Substitutions in a minibinder against an Aureispira DUF547 protein

The target is a DUF547 domain-containing protein from unclassified Aureispira, possibly a single domain of it: MRTLTSILFFSCLFLSLTSKAAPIKDAAEFFNHADDFFKNYAINGNIKYANLKQDPSNLQPLIDFIGLTPVKSIDVYRRKAYLINCYNLVVIKAVLDNYPIKKVKDTNKFFKKDKHKIGNEMITLDHLEYKIIFKEYKDPRLHFVLVCAAKGCPPIPSFAYTPGDLNYQINKQCQLALDNPNFLYLEDKDGIVKLSPIFKWYKNDFFPSIIDFINAHRSQKLPSSYTLDYYEYDWNLNAWEEL

The starting binder: DRERELEEILRRLRRLKARLARRRRRARGDEDISVDYAEIMLFVTVSAFERARLGESGLSPAEFRAAIRRIEEVMR

The predicted pose of the binder on its target:
Amino acid sequence: MRTLTSILFFSCLFLSLTSKAAPIKDAAEFFNHADDFFKNYAINGNIKYANLKQDPSNLQPLIDFIGLTPVKSIDVYRRKAYLINCYNLVVIKAVLDNYPIKKVKDTNKFFKKDKHKIGNEMITLDHLEYKIIFKEYKDPRLHFVLVCAAKGCPPIPSFAYTPGDLNYQINKQCQLALDNPNFLYLEDKDGIVKLSPIFKWYKNDFFPSIIDFINAHRSQKLPSSYTLDYYEYDWNLNAWEEL
Amino acid sequence: DRERELEEILRRLRRLKARLARRRRRARGDEDISVDYAEIMLFVTVSAFERARLGESGLSPAEFRAAIRRIEEVMR
């Protein structure tokens, strides 16, 4: 039976075609290309990892640009939006390097040991998040836009963050996450608000309090009589799956 | 008294907002990361204060003063 050989040949041909995508030349082109990428590959907060494994042509030029472009060469006006997109794209690439998987089995290795080419340096995702992004931007809203490869993360949007819309986009993503009953829900029987463990792990970032932060961004205010509790984080891969 | 303390906090928040507006103008169109962060913190703090005046927030006047100090520290 030669069916397996035919599948491998088709996959090799498909990969050859994707290697011909034009290089991204500057930051403006990066944002346009990233926006097109998320539009096509992010659906309802999940990523089409299977499609990207078959044809990475929309992703690879973005990863190449990130690898070759020093962070400080991105002007200050664009830098925050650039770094948010950079983090999320590198997480997607890191998942693809291990795909197919049901979840990231060793999160310490994935975030704190595996290195990625960013700005001509080899750094971890943990370094990019905490030593670059949160070092410069002490913005608690970023916990809702810097995604991990898990369904428990706030949903990844179908657009790129852009310098001109950044504050609006971040506020909107906060609102969408906090209004989502899968992310924040009430147990009315017991008068309890069930929160993502993100609020517990980063409690000192949520200013001036967890509840007041939530109520500044959520469409409906939390009941004042309810107490806070936390649910267990869902580490399953944020893969878009056809049912 | 609580109302007097909340009036004092309101005056401090207005002054802080005016300080941030002046610093934003001095940035001459450039991004100022400290101003950006302070504006986010002020937005959330003002939202909490409005709810506190309506009896809908549990933050005390002391907690509001601590929040203002944290914003001022970011602006330095």

All structures and binding effects described here are computed predictions rather than measurements.

Does L59E improve the binder's predicted fit to the target? No, modelled binding worsens. The substitution puts a negative charge in place of a hydrophobic side chain in a binder loop. Neither version settles into a reliable pose, so contacts cannot explain the decline. The starting sequence remains the working design.

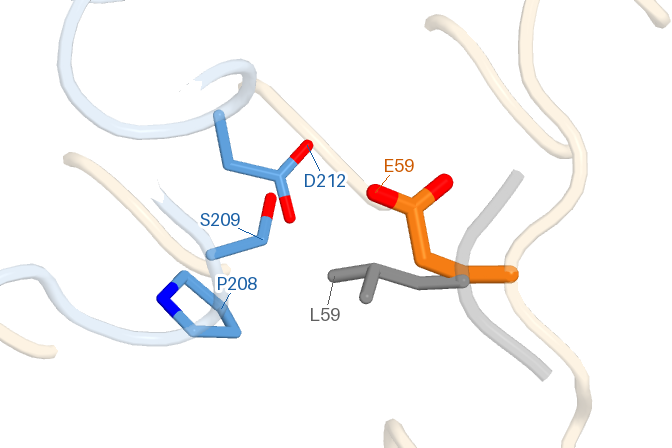
L59E near target P208, S209 and D212, with the old side chain gray, the new one orange and target residues blue. The close-ups each come from a single predicted structure, whose polar contacts are dashed; some don't hold up in repeat predictions, and the text doesn't count them.

Is the E31Q variant expected to retain, exceed or fall short of the working design's binding? It roughly retains it. Glutamine removes a charge from a binder loop while preserving the side chain's size, but placement on the target stays uncertain, leaving no contacts to compare. E31 is kept.

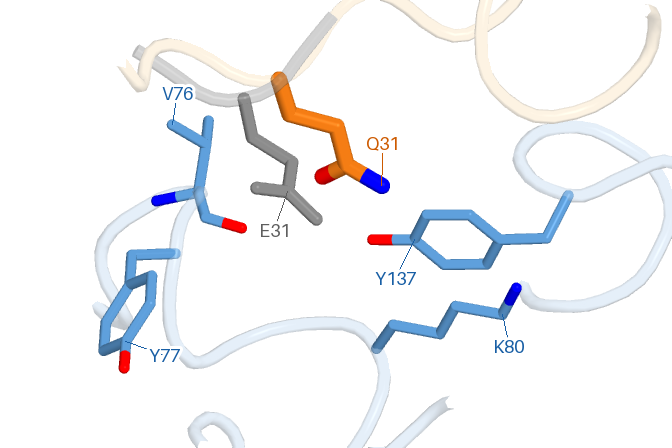
E31Q with target V76, Y77, K80 and Y137.

True or false: Y37R weakens predicted binding? False, it becomes far stronger. A binder that had no dependable pose now has one, with R37, in its second helix, lying against target K138. Both residues are positive, so attraction between them is not the reason. Arginine's long, flexible chain may fit where a rigid ring does not, though this contact hardly explains so large a gain. The variant becomes the working design.

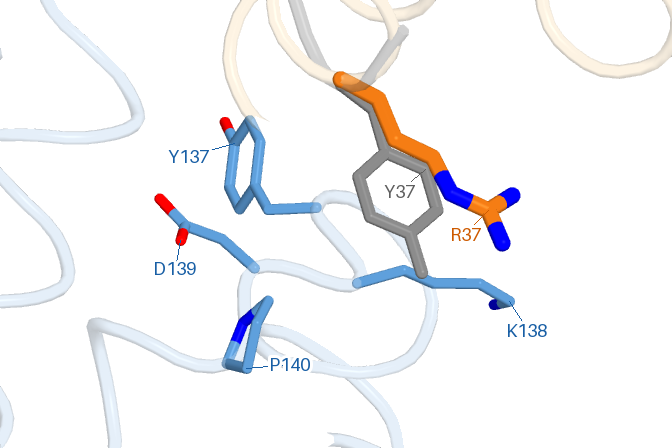
Y37R with target Y137, K138, D139 and P140.

Does T45V make for a better modelled interface? Yes, predicted binding improves. In the binder's second helix, T45 only grazes target F207 and P208, whereas V45 rests against both. Valine has threonine's shape with a methyl in place of the hydroxyl, which probably suits this nonpolar patch better. Although binder A48 loses its packing with target D212, T45V joins Y37R in the working design.

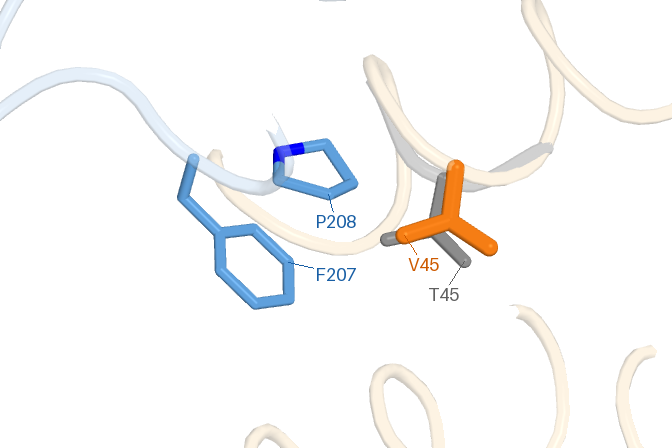
T45V beside target F207 and P208.

Does the L59H variant match, surpass or trail the working design in computed binding? It about matches it. Binder L59 sits against target P208 and D212. Histidine keeps the contact with D212 and adds a hydrogen bond to it, but leaves P208, while binder I71 loses touch with target F207. The polar gain may simply offset the lost packing, and L59 stays.

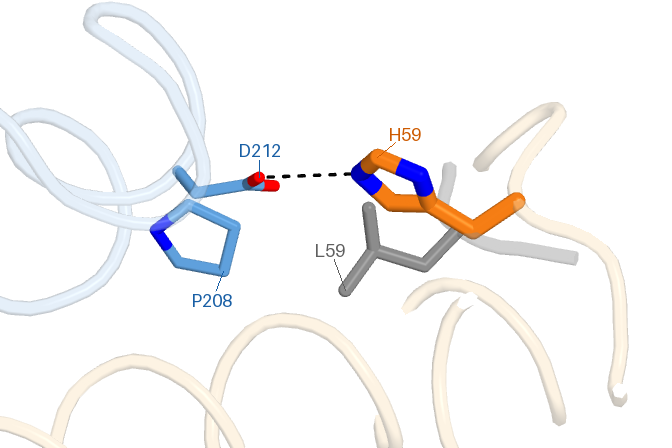
L59H beside target P208 and D212.

True or false: I40E is predicted to make a weaker binder? True, and by a wide margin. I40, in the binder's second helix, packs against target D139 and R141. Glutamate still touches R141, forms a salt bridge with it and hydrogen bonds to target H217, but gives up D139. Binder R51 also ends up close to the like-charged target K221. The new bonds probably cannot repay the cost of stripping water from a carboxylate and placing it near the acidic D139. The working design keeps isoleucine.

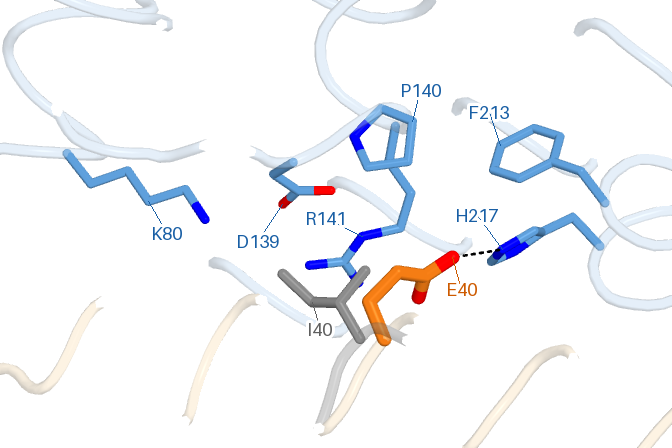
I40E among target K80, D139, P140, R141, F213 and H217.

Does V44Y improve complementarity in the model? No, predicted binding worsens. V44, midway along the same binder helix, nestles against target P208, D212 and A216. Tyrosine instead touches F207, F213, A216 and H217, with a hydrogen bond to the last. Binder A48 and S57 gain contacts with target D212, but binder F43, V45 and S47 come away from target H217, P208 and A216, respectively. The large ring seems to make its contacts at its neighbours' expense, and V44 is retained.

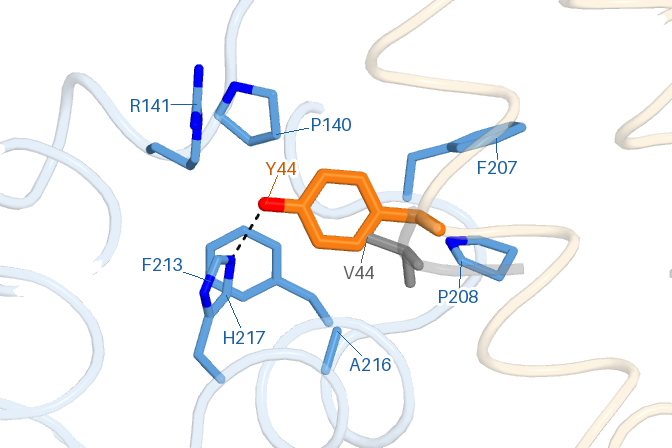
V44Y among target P140, R141, F207, P208, F213, A216 and H217.

Will the L59A variant hold, raise or lower predicted binding relative to the working design? It lowers it sharply. Leucine links the binder loop to target P208 and D212, and with alanine the binder no longer has a reliable pose at all. A lone methyl is presumably too short to support the loop there, whereas histidine still reaches D212. The substitution is dropped.

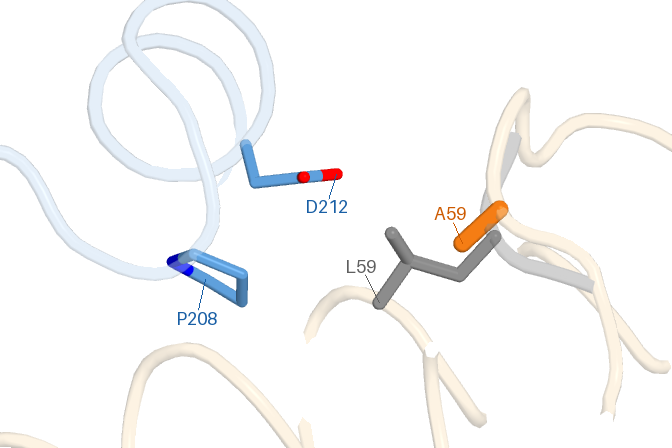
L59A near target P208 and D212, with the variant laid onto the earlier design's pose.

True or false: R51Y reduces computed binding? False, the binder is predicted to be stronger. Arginine and tyrosine at this position in the second helix both lie against target N215 and K221. With the partners unchanged, the likely difference is chemical: tyrosine removes a positive charge beside the lysine and offers a flat ring for its hydrocarbon chain to rest on. The working design is now Y37R/T45V/R51Y.

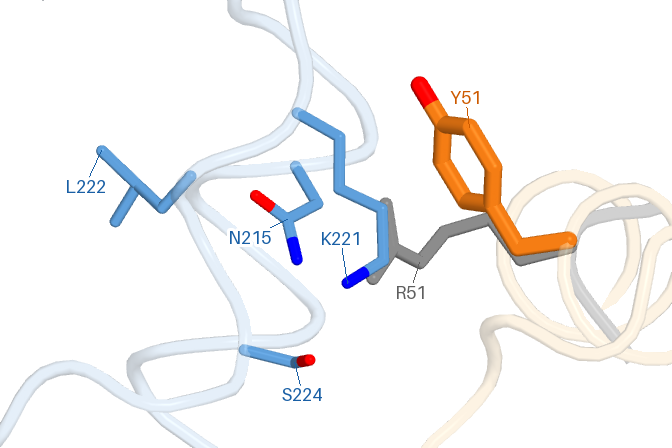
R51Y with target N215, K221, L222 and S224.

Does S47H improve the predicted fit? No, modelled binding is essentially unchanged. Serine and histidine, in the binder's second helix, each contact just target A216. The larger side chain finds no new partner, which suggests spare room here but little to gain from filling it. S47 stays.

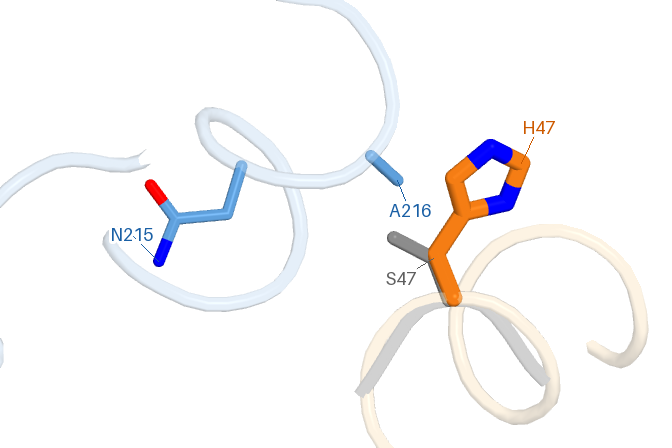
S47H beside target N215 and A216.

With Y51 in place, does L59H retain, exceed or fall short of the working design's expected binding? It retains it, much as before. In this background binder L59 packs only against target D212. Histidine preserves that contact and again adds a hydrogen bond, perhaps worth little more than the bonds to water it replaces. Leucine is kept.

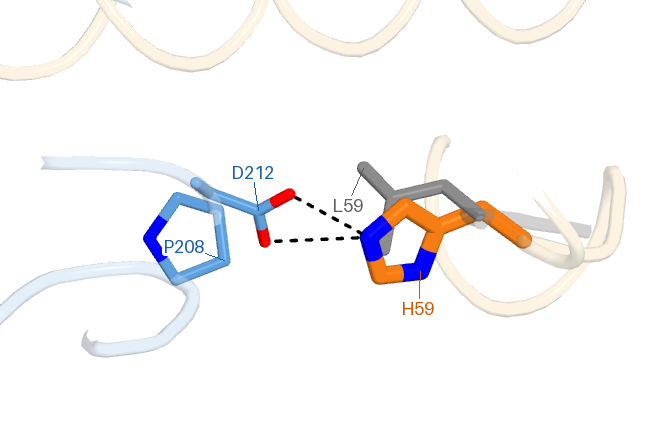
L59H in the Y51 background, beside target P208 and D212.

True or false: E56H makes the binder weaker in the model? True, predicted binding falls steeply. E56, in a binder loop, lies against target K221 and makes a backbone hydrogen bond with it. Histidine holds no lasting contact with the target, and binder Y51 also slips off target N215. Since a backbone bond does not itself require glutamate, the side chain probably helps position the loop, its negative charge suiting the nearby lysine. E56 remains.

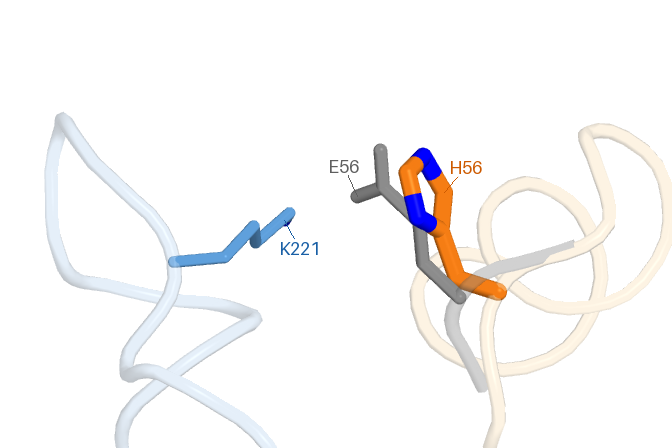
E56H beside target K221.

Does L59I give a better computed fit to the target? No, predicted binding declines. Leucine sits against target D212, which isoleucine only brushes. The two are equal in size, but isoleucine branches closer to the backbone and evidently presents less of itself to the target. Together with histidine and alanine, this suggests that reach matters more here than hydrophobicity, while the earlier glutamate may have been repelled by D212. The working design is unchanged.

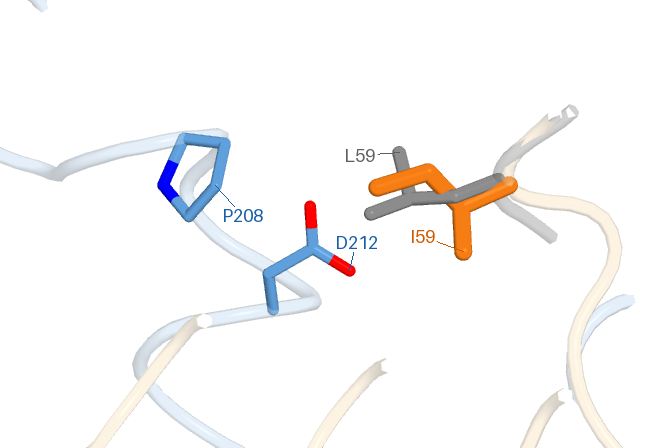
L59I beside target P208 and D212.

Is the M41F variant predicted to equal, exceed or fall short of the working design? It falls far short. M41, in the binder's second helix, packs against target F207. Phenylalanine touches F207, P208 and D212, but the binder as a whole adopts a different pose, so these are not simply additions to the old interface. The stiff ring may be unable to fit where flexible methionine does. M41 is kept.

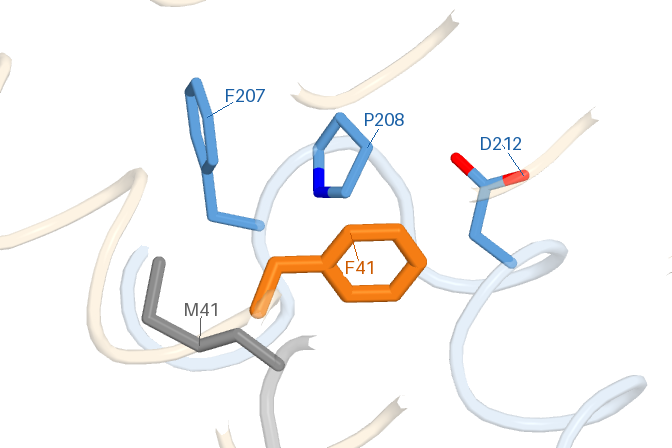
M41F with target F207, P208 and D212.

True or false: A48L weakens the binder's predicted hold on the target? True, it becomes weaker. A48, in the second helix, scarcely meets target D212, while leucine presses against P208, D212, N215 and A216. Around it, binder F43 trades target A216 for N171, binder V44 trades target P208 and D212 for F207, and binder Y51 gains a hydrogen bond to the backbone of target N215. The added bulk seems to push the helix out of its seat, and alanine stays.

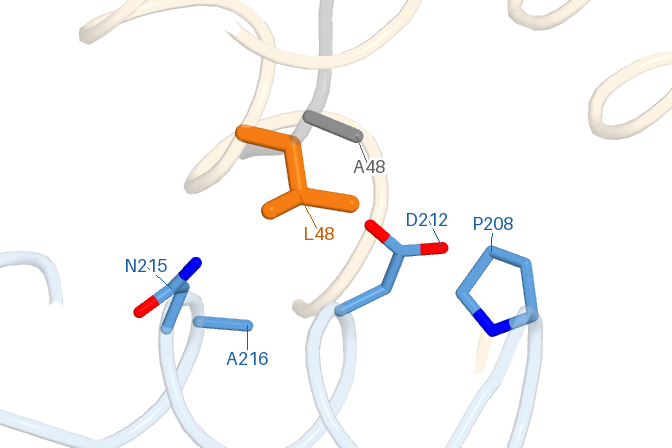
A48L among target P208, D212, N215 and A216.

The best design overall is Y37R/T45V/R51Y, which has a confidently modelled interface and is predicted to bind far better than the start: DRERELEEILRRLRRLKARLARRRRRARGDEDISVDRAEIMLFVVVSAFEYARLGESGLSPAEFRAAIRRIEEVMR

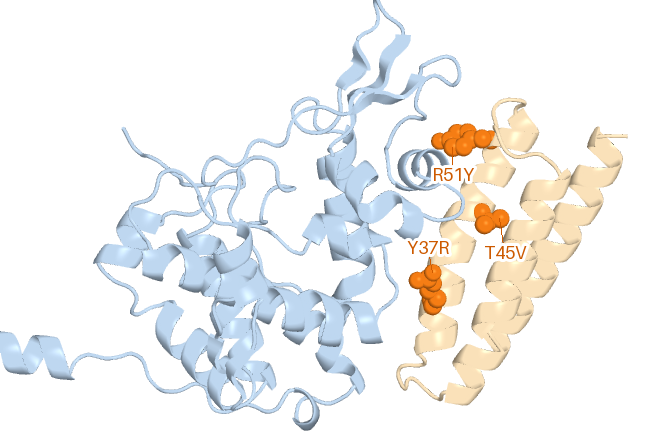
The whole final complex, with the target pale blue, the binder pale orange and the side chains that differ from the start as orange spheres.

The predictions favor a binder whose second helix lays modest nonpolar side chains along the target: I40 against target D139 and R141, M41 against F207, V44 against P208, D212, F213 and A216, and V45 against F207 and P208. Binder F43 covers target A216 and H217, and A67, R70 and I71 from the third helix surround target F207, though these four positions are untested. Toward the ends of the second helix, the model prefers arginine at binder position 37, by target K138, and an uncharged ring at 51, by target N215 and K221. In the following loop it favors glutamate at 56, beside target K221, and leucine or histidine at 59, reaching target D212. Position 47 tolerates serine or histidine, and 48 does better small.

The predictions argue against added bulk at binder positions 41, 44 and 48, an acid at 40 or 59, histidine at 56, and a short or early-branching side chain at 59. Extra contacts and hydrogen bonds bring no expected benefit when they disturb the packing around them.